The target is a plasmid stabilization system protein from Maricaulaceae.

Target sequence: MRIELSTRAAADLRNLYLQGAEDFGILQAENYLATLEDSLRLIGEFPYAGTAGNSTDPTLRAYSVKSHRILYRIRDGSVPLIIRILHARQLPPELA

Starting nanobody, numbered sequentially along its chain: QVQLVETGGGLVQPGGSLKLSCAASGSSFKIHFMGWYRQAPGKQRELVATMTSGGLILSEDSVKGRFTISRDNAKNTVYLQMNSLKPEDTAVYYCNAIIRGDKASEYWGQGTQVTVSS

Predicted starting complex, target first:
């Protein structure tokens, strides 16, 4: 695996699937989970695929997928660290 | 009905190793997340490592490099290889899975005690 998820991002992904299955049905939640996993793998292969926010930290990036943003950090000598997977309205404006 | 059965816990000296196993049994189902949580006395249950059906590994920073999660899909079994164990790893380790049957549900094992002590 060419990426690493933080504990918060792992919880985000699990909660997103469970809530999606409850709200929209299992098929849609499974399709969305697969889309998120594909996006996470893409970040692992192409760490600069996301956009830099307007934050002062140049290592932070965000990747948009459907209505969610994957917030991650580029690290020298390591795979990208996935920090959060949040609905777009949950992100601070400088990272949205 | 799905049941999760953990094995492999025990007492080990600091620096030692253990391998935990968790098997999911029941009728045919799809396991989306399968992995391990732990709870030390007086603390909240915390994620150790989990693996998605697509092969993504999600692990806690404090165990990175020391613990390795793996999965045997044919046996619906997840393993946790625990190396370089420290006293702060002492906890009850719980198998956890999110499984799709008629609906998506979260399942917990009974827990297995890991004690790291001289």
């Amino acid at each position: 695996m060419r990426i690493e998820l933080s504990t918060r991002a792992a919880a985000d992904l699990r909660n997103l699937y469970l809530q999606g299955a409850e709200d929209f049905g299992i098929l849609q939640a499974e399709n969305y989970l697969a889309t998120l996993e594909d996006s996470l793998r893409l970040i692992g292969e192409f760490p600069y695929a996301g956009t830099a926010g307007n934050s002062t930290d140049p290592t932070l990036r965000a990747y948009s997928v459907k209505s969610h943003r994957i917030l991650y950090r580029i690290r020298d000598g390591s795979v990208p660290l996935i920090i959060r997977i949040l609905h777009a309205r949950q992100l601070p404006p400088e990272l949205a | 009905q799905v049941q999760l059965v953990e094995t492999g816990g025990g007492l080990v000296q600091p620096g030692g190793s253990l391998k935990l196993s968790c098997a999911a049994s029941g009728s045919s189902f799809k396991i989306h997340f399968m992995g391990w949580y732990r709870q030390a006395p007086g603390k909240q249950r915390e994620l150790v490592a989990t693996m998605t059906s697509g092969g993504l590994i999600l692990s806690e920073d404090s165990v990175k490099g020391r613990f390795t999660i793996s999965r045997d899909n044919a046996k619906n079994t997840v393993y946790l290889q625990m190396n370089s164990l420290k006293p702060e790893d002492t906890a009850v380790y719980y198998c956890n899975a999110i499984i799709r049957g008629d609906k998506a549900s979260e399942y917990w094992g009974q827990g297995t005690q890991v004690t790291v002590s001289s």

All structures and effects on binding described here are computer predictions, not laboratory measurements.

The first design pairs T52K and G54L in the binder's CDR2. Thr52 hydrogen-bonds to and rests against the target's Glu37, while the Gly54 backbone hydrogen-bonds to the target's Arg41. Predicted affinity decreases sharply, and the starting nanobody remains the current lead. The model cannot place the variant reliably. Two larger side chains may crowd this stretch of target helix, but their effects cannot be separated.

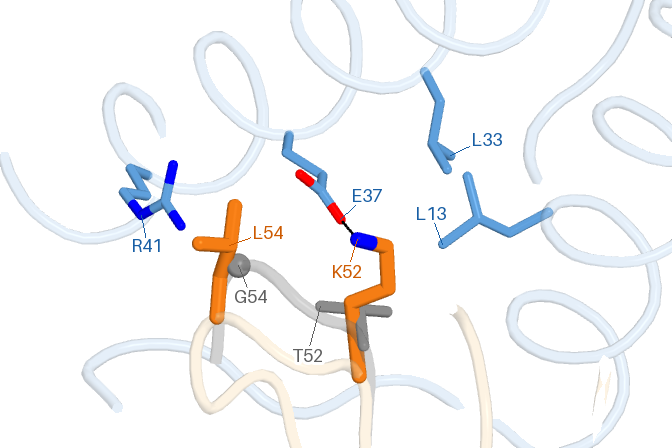
T52K and G54L near the target's Leu13, Leu33, Glu37 and Arg41, with old side chains in gray, new ones in orange and target residues in blue. Here and below, any dashes link polar atoms that lie close in one sampled model; a bond that most other predictions lack is treated as absent in the text.

I98K changes a CDR3 isoleucine that lies against the target's Arg14, Tyr17 and Leu18. The mutation is predicted to diminish binding and is dropped. No dependable binding mode emerges, probably because lysine brings a charge into a largely hydrophobic contact.

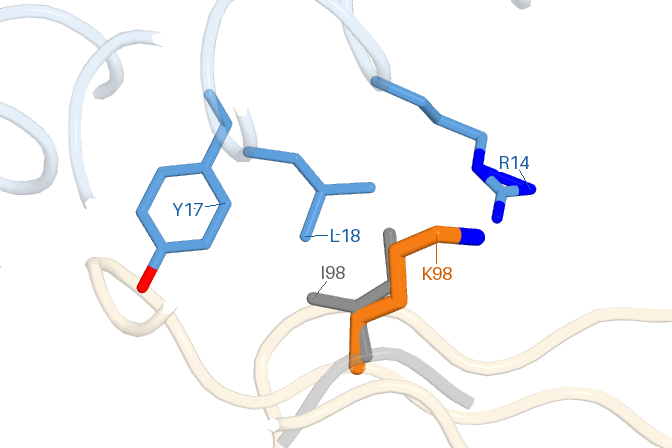
I98K, overlaid on the earlier design's pose, with the target's Arg14, Tyr17 and Leu18.

The next design combines G54R in CDR2 with D102Y in CDR3. Gly54 offers only its backbone bond to the target's Arg41, and Asp102 just grazes the target's Ile26. Together they are predicted to boost binding, and this becomes the current lead. Arg54 keeps the backbone bond, lies along the target's Ala34 and Glu37, hydrogen-bonds to the Ala34 backbone and forms a salt bridge with Asp38. Tyr102 still hardly reaches Ile26. The contacts suggest arginine contributes more, although neither mutation is tested alone.

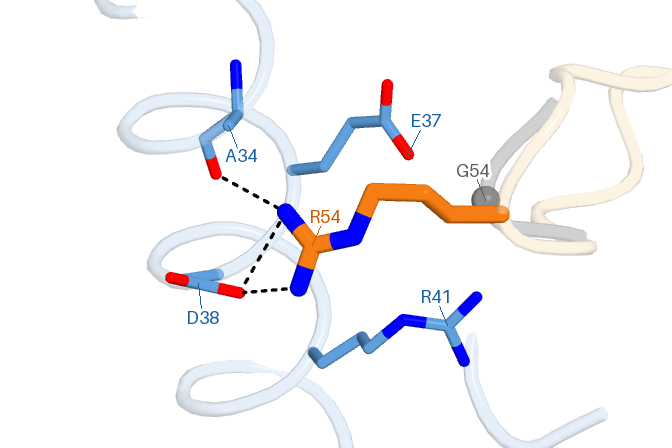
G54R with the target's Ala34, Glu37, Asp38 and Arg41.

I98P puts proline in place of the CDR3 isoleucine covering the target's Arg14, Tyr17 and Leu18. This is expected to hurt badly, so Ile98 stays. The model finds no convincing arrangement of the complex. Proline likely covers less of the hydrophobic patch, and its constrained backbone may distort the loop.

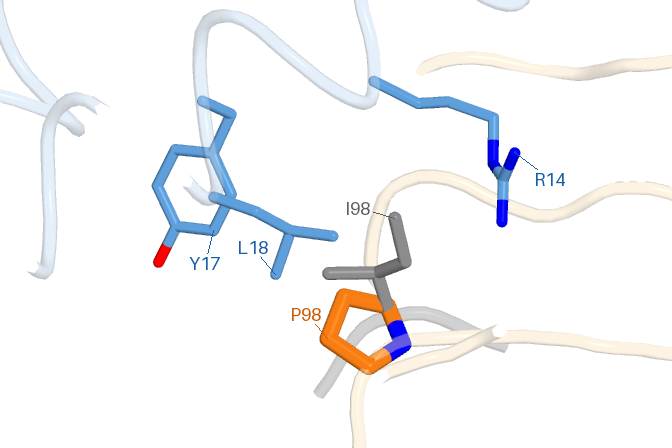
I98P, superimposed on the earlier design's pose, beside the target's Arg14, Tyr17 and Leu18.

Asn96, at the base of CDR3, hydrogen-bonds to the target's Arg14 in the current lead. With N96F, predicted affinity decreases steeply, and the mutation is discarded. The variant has no reliable placement. Phenylalanine cannot make that hydrogen bond, and its ring may be too large for the space.

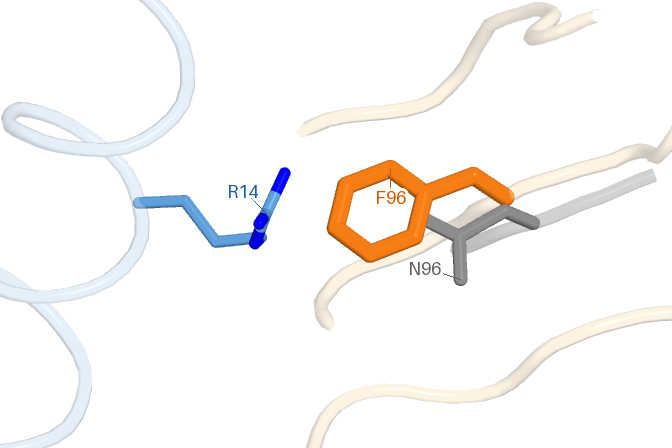
N96F beside the target's Arg14.

F33D replaces the CDR1 ring that sits among the target's Leu13, Arg14, Tyr17 and Leu33. It is predicted to diminish binding greatly and is not kept. The docking becomes uncertain. Aspartate could in principle pair with Arg14, but a short, charged side chain is probably a poor filler for this mostly nonpolar site.

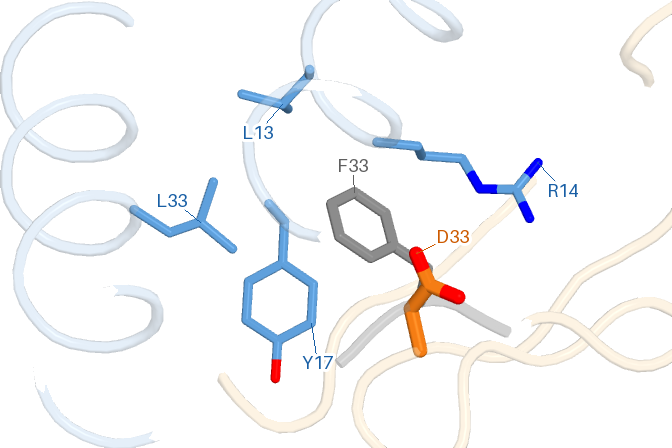
F33D among the target's Leu13, Arg14, Tyr17 and Leu33.

R54H swaps out the CDR2 arginine that engages the target's Ala34, Glu37, Asp38 and Arg41. Predicted affinity decreases, so the current lead retains Arg54. Histidine touches and hydrogen-bonds to Glu37 and preserves the backbone bond to Arg41, but loses Ala34 and the Asp38 salt bridge. Arginine's reach and positive charge therefore seem to matter here.

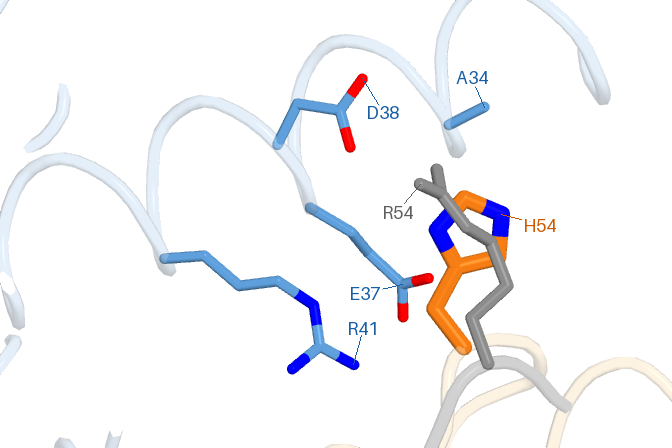
R54H with the target's Ala34, Glu37, Asp38 and Arg41.

I98E introduces an acid where the binder's isoleucine meets the target's Arg14, Tyr17 and Leu18. The change is expected to hurt severely and is set aside. Again the model settles on no clear complex, despite the opposite charge available on Arg14. Taken with lysine and proline, this suggests that the position needs isoleucine's nonpolar bulk more than a charge of either sign.

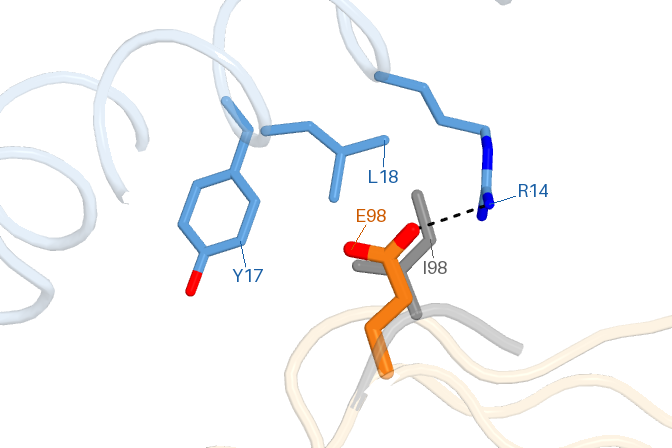
I98E next to the target's Arg14, Tyr17 and Leu18.

Y102M alters a CDR3 residue that only brushes the target's Ile26. Predicted affinity is essentially unchanged, and Tyr102 stays. Methionine makes equally little contact, consistent with a peripheral position that does not need an aromatic ring.

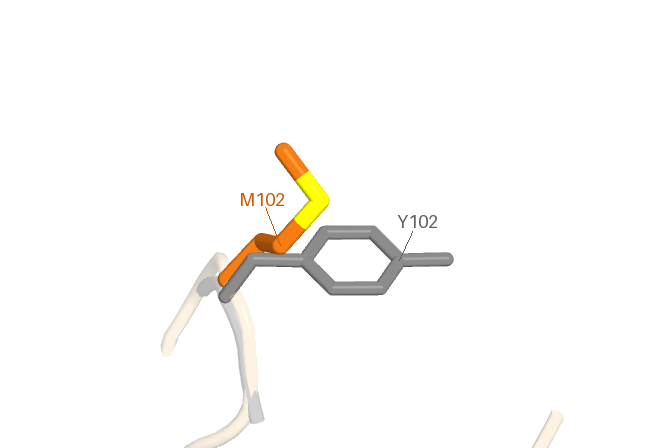
Y102M, with no target residue near enough to be drawn.

S28G removes the side chain of a CDR1 serine that has no consistent contact with the target. The design is predicted to boost binding and becomes the current lead. Gly28 makes no lasting contact either, so the interface does not explain the gain. Glycine's backbone freedom might let the loop settle more favorably.

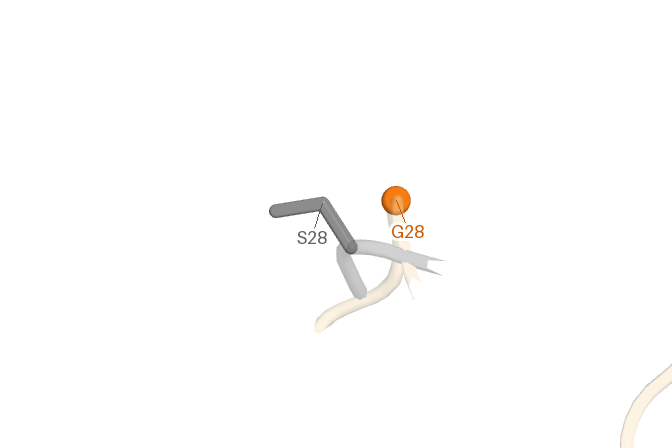
S28G, with no target residue close enough to show.

In CDR3, Arg100 leans on the target's Ile26 and forms a salt bridge with its Glu30. R100Y is predicted to diminish binding sharply and is not carried forward. Tyrosine keeps the Ile26 contact but not the salt bridge, and the binder's Ala104 loses touch with the target's Tyr17. The binder's Lys30 and Arg54 gain salt bridges to the target's Glu30 and Glu37, respectively, but these apparently cannot replace the charge at position 100.

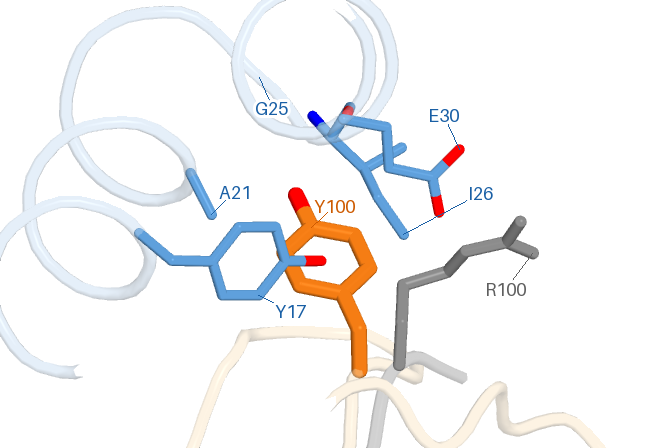
R100Y with the target's Tyr17, Ala21, Gly25, Ile26 and Glu30.

R100E and K103F come together in the next design, replacing the arginine paired with the target's Glu30 and a CDR3 lysine that scarcely reaches its Ile26. Predicted affinity decreases greatly, and both are dropped. Glu100 still touches Ile26 but now sets a negative charge near Glu30, while Phe103 remains marginal. The binder's Lys30 again pairs with the target's Glu30. Charge reversal is the likely cause, in keeping with R100Y, though K103F may contribute.

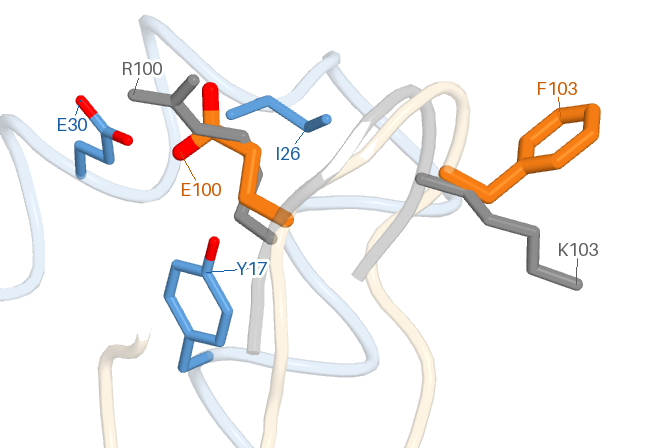
R100E and K103F with the target's Tyr17, Ile26 and Glu30.

His32 in CDR1 hydrogen-bonds to the target's Tyr17 and Glu30 and sits against both, as well as Leu33. H32Y is expected to hurt considerably, leaving the current lead in place. No trustworthy binding mode is found. Tyrosine's longer, rigid side chain may not fit between these helical residues.

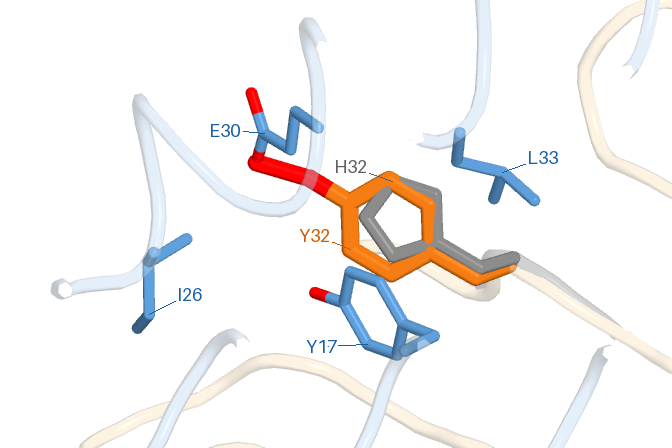
H32Y among the target's Tyr17, Ile26, Glu30 and Leu33.

L58T changes a CDR2 leucine resting on the target's Leu5 and Ala10. It is predicted to leave binding about the same, and Leu58 is retained. Threonine contacts Thr7 and Ala10 and hydrogen-bonds to the Leu5 backbone, while the binder's Thr52 loses its packing against the target's Glu37. The new polar contact may roughly offset the lost hydrophobic ones.

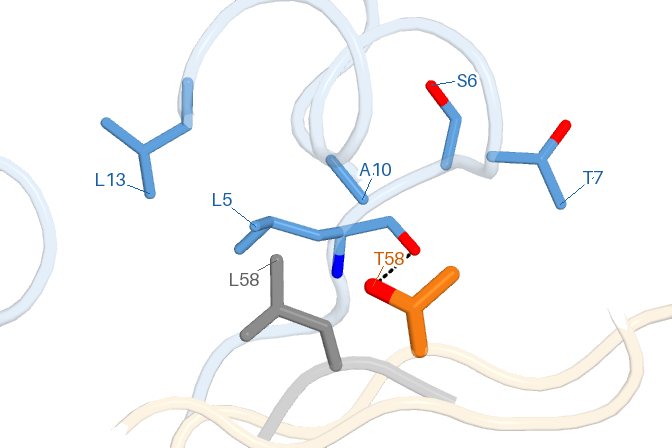
L58T near the target's Leu5, Ser6, Thr7, Ala10 and Leu13.

Another design joins F33M in CDR1 with I57V in CDR2. Phe33 nestles among the target's Leu13, Arg14, Tyr17 and Leu33, and Ile57 touches its Met1. The pair is predicted to diminish binding heavily, and neither is adopted. The model cannot position this variant with confidence. As with F33D, losing the ring is a plausible cause, here even with a hydrophobic replacement, but I57V cannot be ruled out.

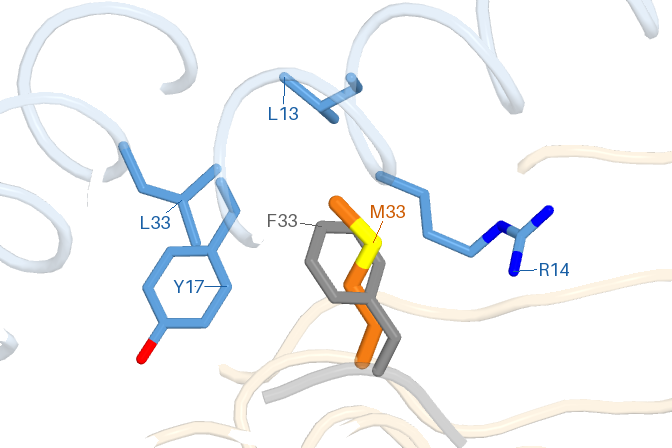
F33M with the target's Leu13, Arg14, Tyr17 and Leu33.

H32I replaces the CDR1 histidine that hydrogen-bonds to the target's Tyr17 and Glu30 and also touches Leu33. Predicted affinity increases, making this the current lead. Isoleucine gives up both hydrogen bonds and the Leu33 contact but still fits against Tyr17 and Glu30. The binder's Lys30 gains a salt bridge with the target's Glu30, while its Arg54 comes near the like-charged Arg41 of the target. A nonpolar side chain smaller than tyrosine may suit this site while freeing Glu30 to pair with lysine.

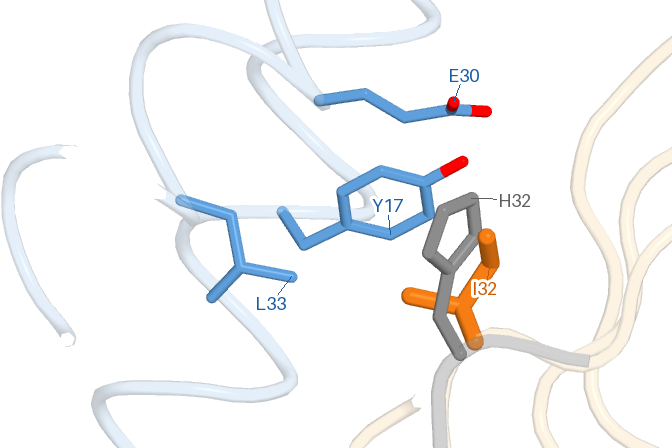
H32I with the target's Tyr17, Glu30 and Leu33.

T52G strips away the CDR2 side chain that contacts and hydrogen-bonds to the target's Glu37. Little change in binding is expected, and Thr52 stays. Glycine hardly meets Glu37, but the binder's Arg54 trades its packing on that residue for a salt bridge. Framework Leu47 picks up the target's Thr7 and Ala10, while Phe33 loses the target's Arg14 and Tyr17. These shifts seem to balance, suggesting that the threonine's hydrogen bond is dispensable.

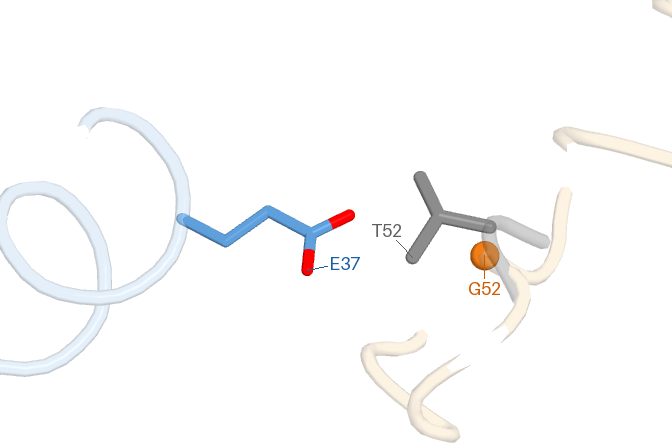
T52G beside the target's Glu37.

I32M exchanges the CDR1 isoleucine lying against the target's Tyr17 and Glu30 for methionine. Predicted affinity holds steady, so the current lead keeps Ile32. Methionine touches the same two residues, which supports the idea that a medium-sized hydrophobic side chain suffices here.

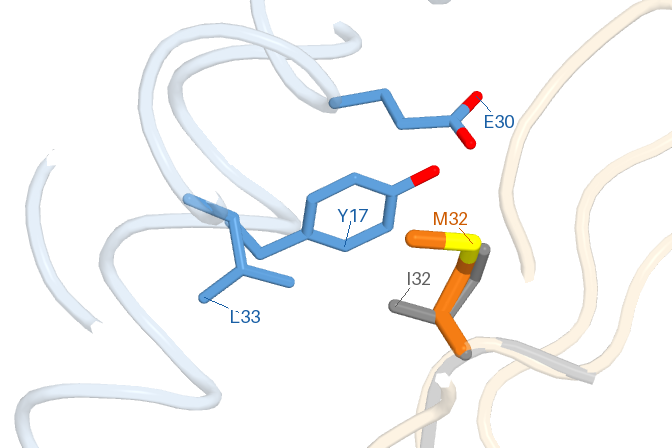
I32M with the target's Tyr17, Glu30 and Leu33.

The best design overall carries S28G, H32I, G54R and D102Y. It is predicted to bind far better than the starting nanobody, although the modelled interface is only moderately certain.

Final sequence: QVQLVETGGGLVQPGGSLKLSCAASGSGFKIIFMGWYRQAPGKQRELVATMTSRGLILSEDSVKGRFTISRDNAKNTVYLQMNSLKPEDTAVYYCNAIIRGYKASEYWGQGTQVTVSS

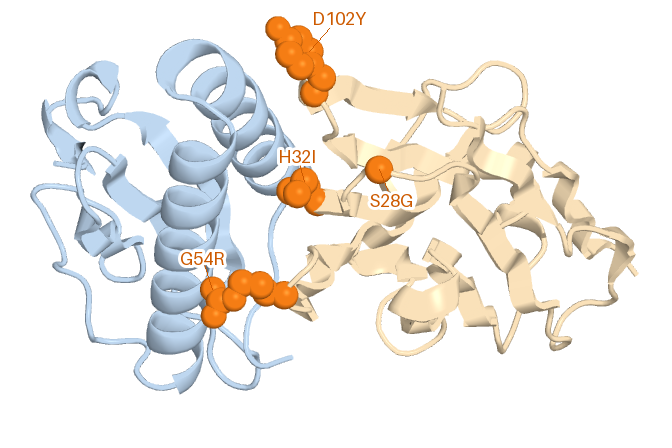
The final complex, with the target in pale blue, the binder in pale orange and side chains that differ from the start as orange spheres.

The predictions favor a binder that covers the target's helical patch of Leu13, Arg14, Tyr17, Leu18 and Leu33 with hydrophobic side chains: an aromatic ring at binder position 33, isoleucine at 98, and isoleucine or methionine at 32. The target's Arg14 takes a hydrogen bond from framework Tyr37, and the small, polar Asn96 is preferred to phenylalanine nearby. Around this core, long positive side chains suit the target's acids, with the binder's Arg100 and Lys30 pairing with Glu30 and its Arg54 reaching Asp38. Glycine is favored at binder position 28 without touching the target, and positions 52, 58 and 102 allow some variation. The changes to avoid, by these predictions, are charge or proline at 98, an acid at 33, bulky rings at 32 or 96, lysine at 52 combined with leucine at 54, and loss of the arginine at 54 or 100.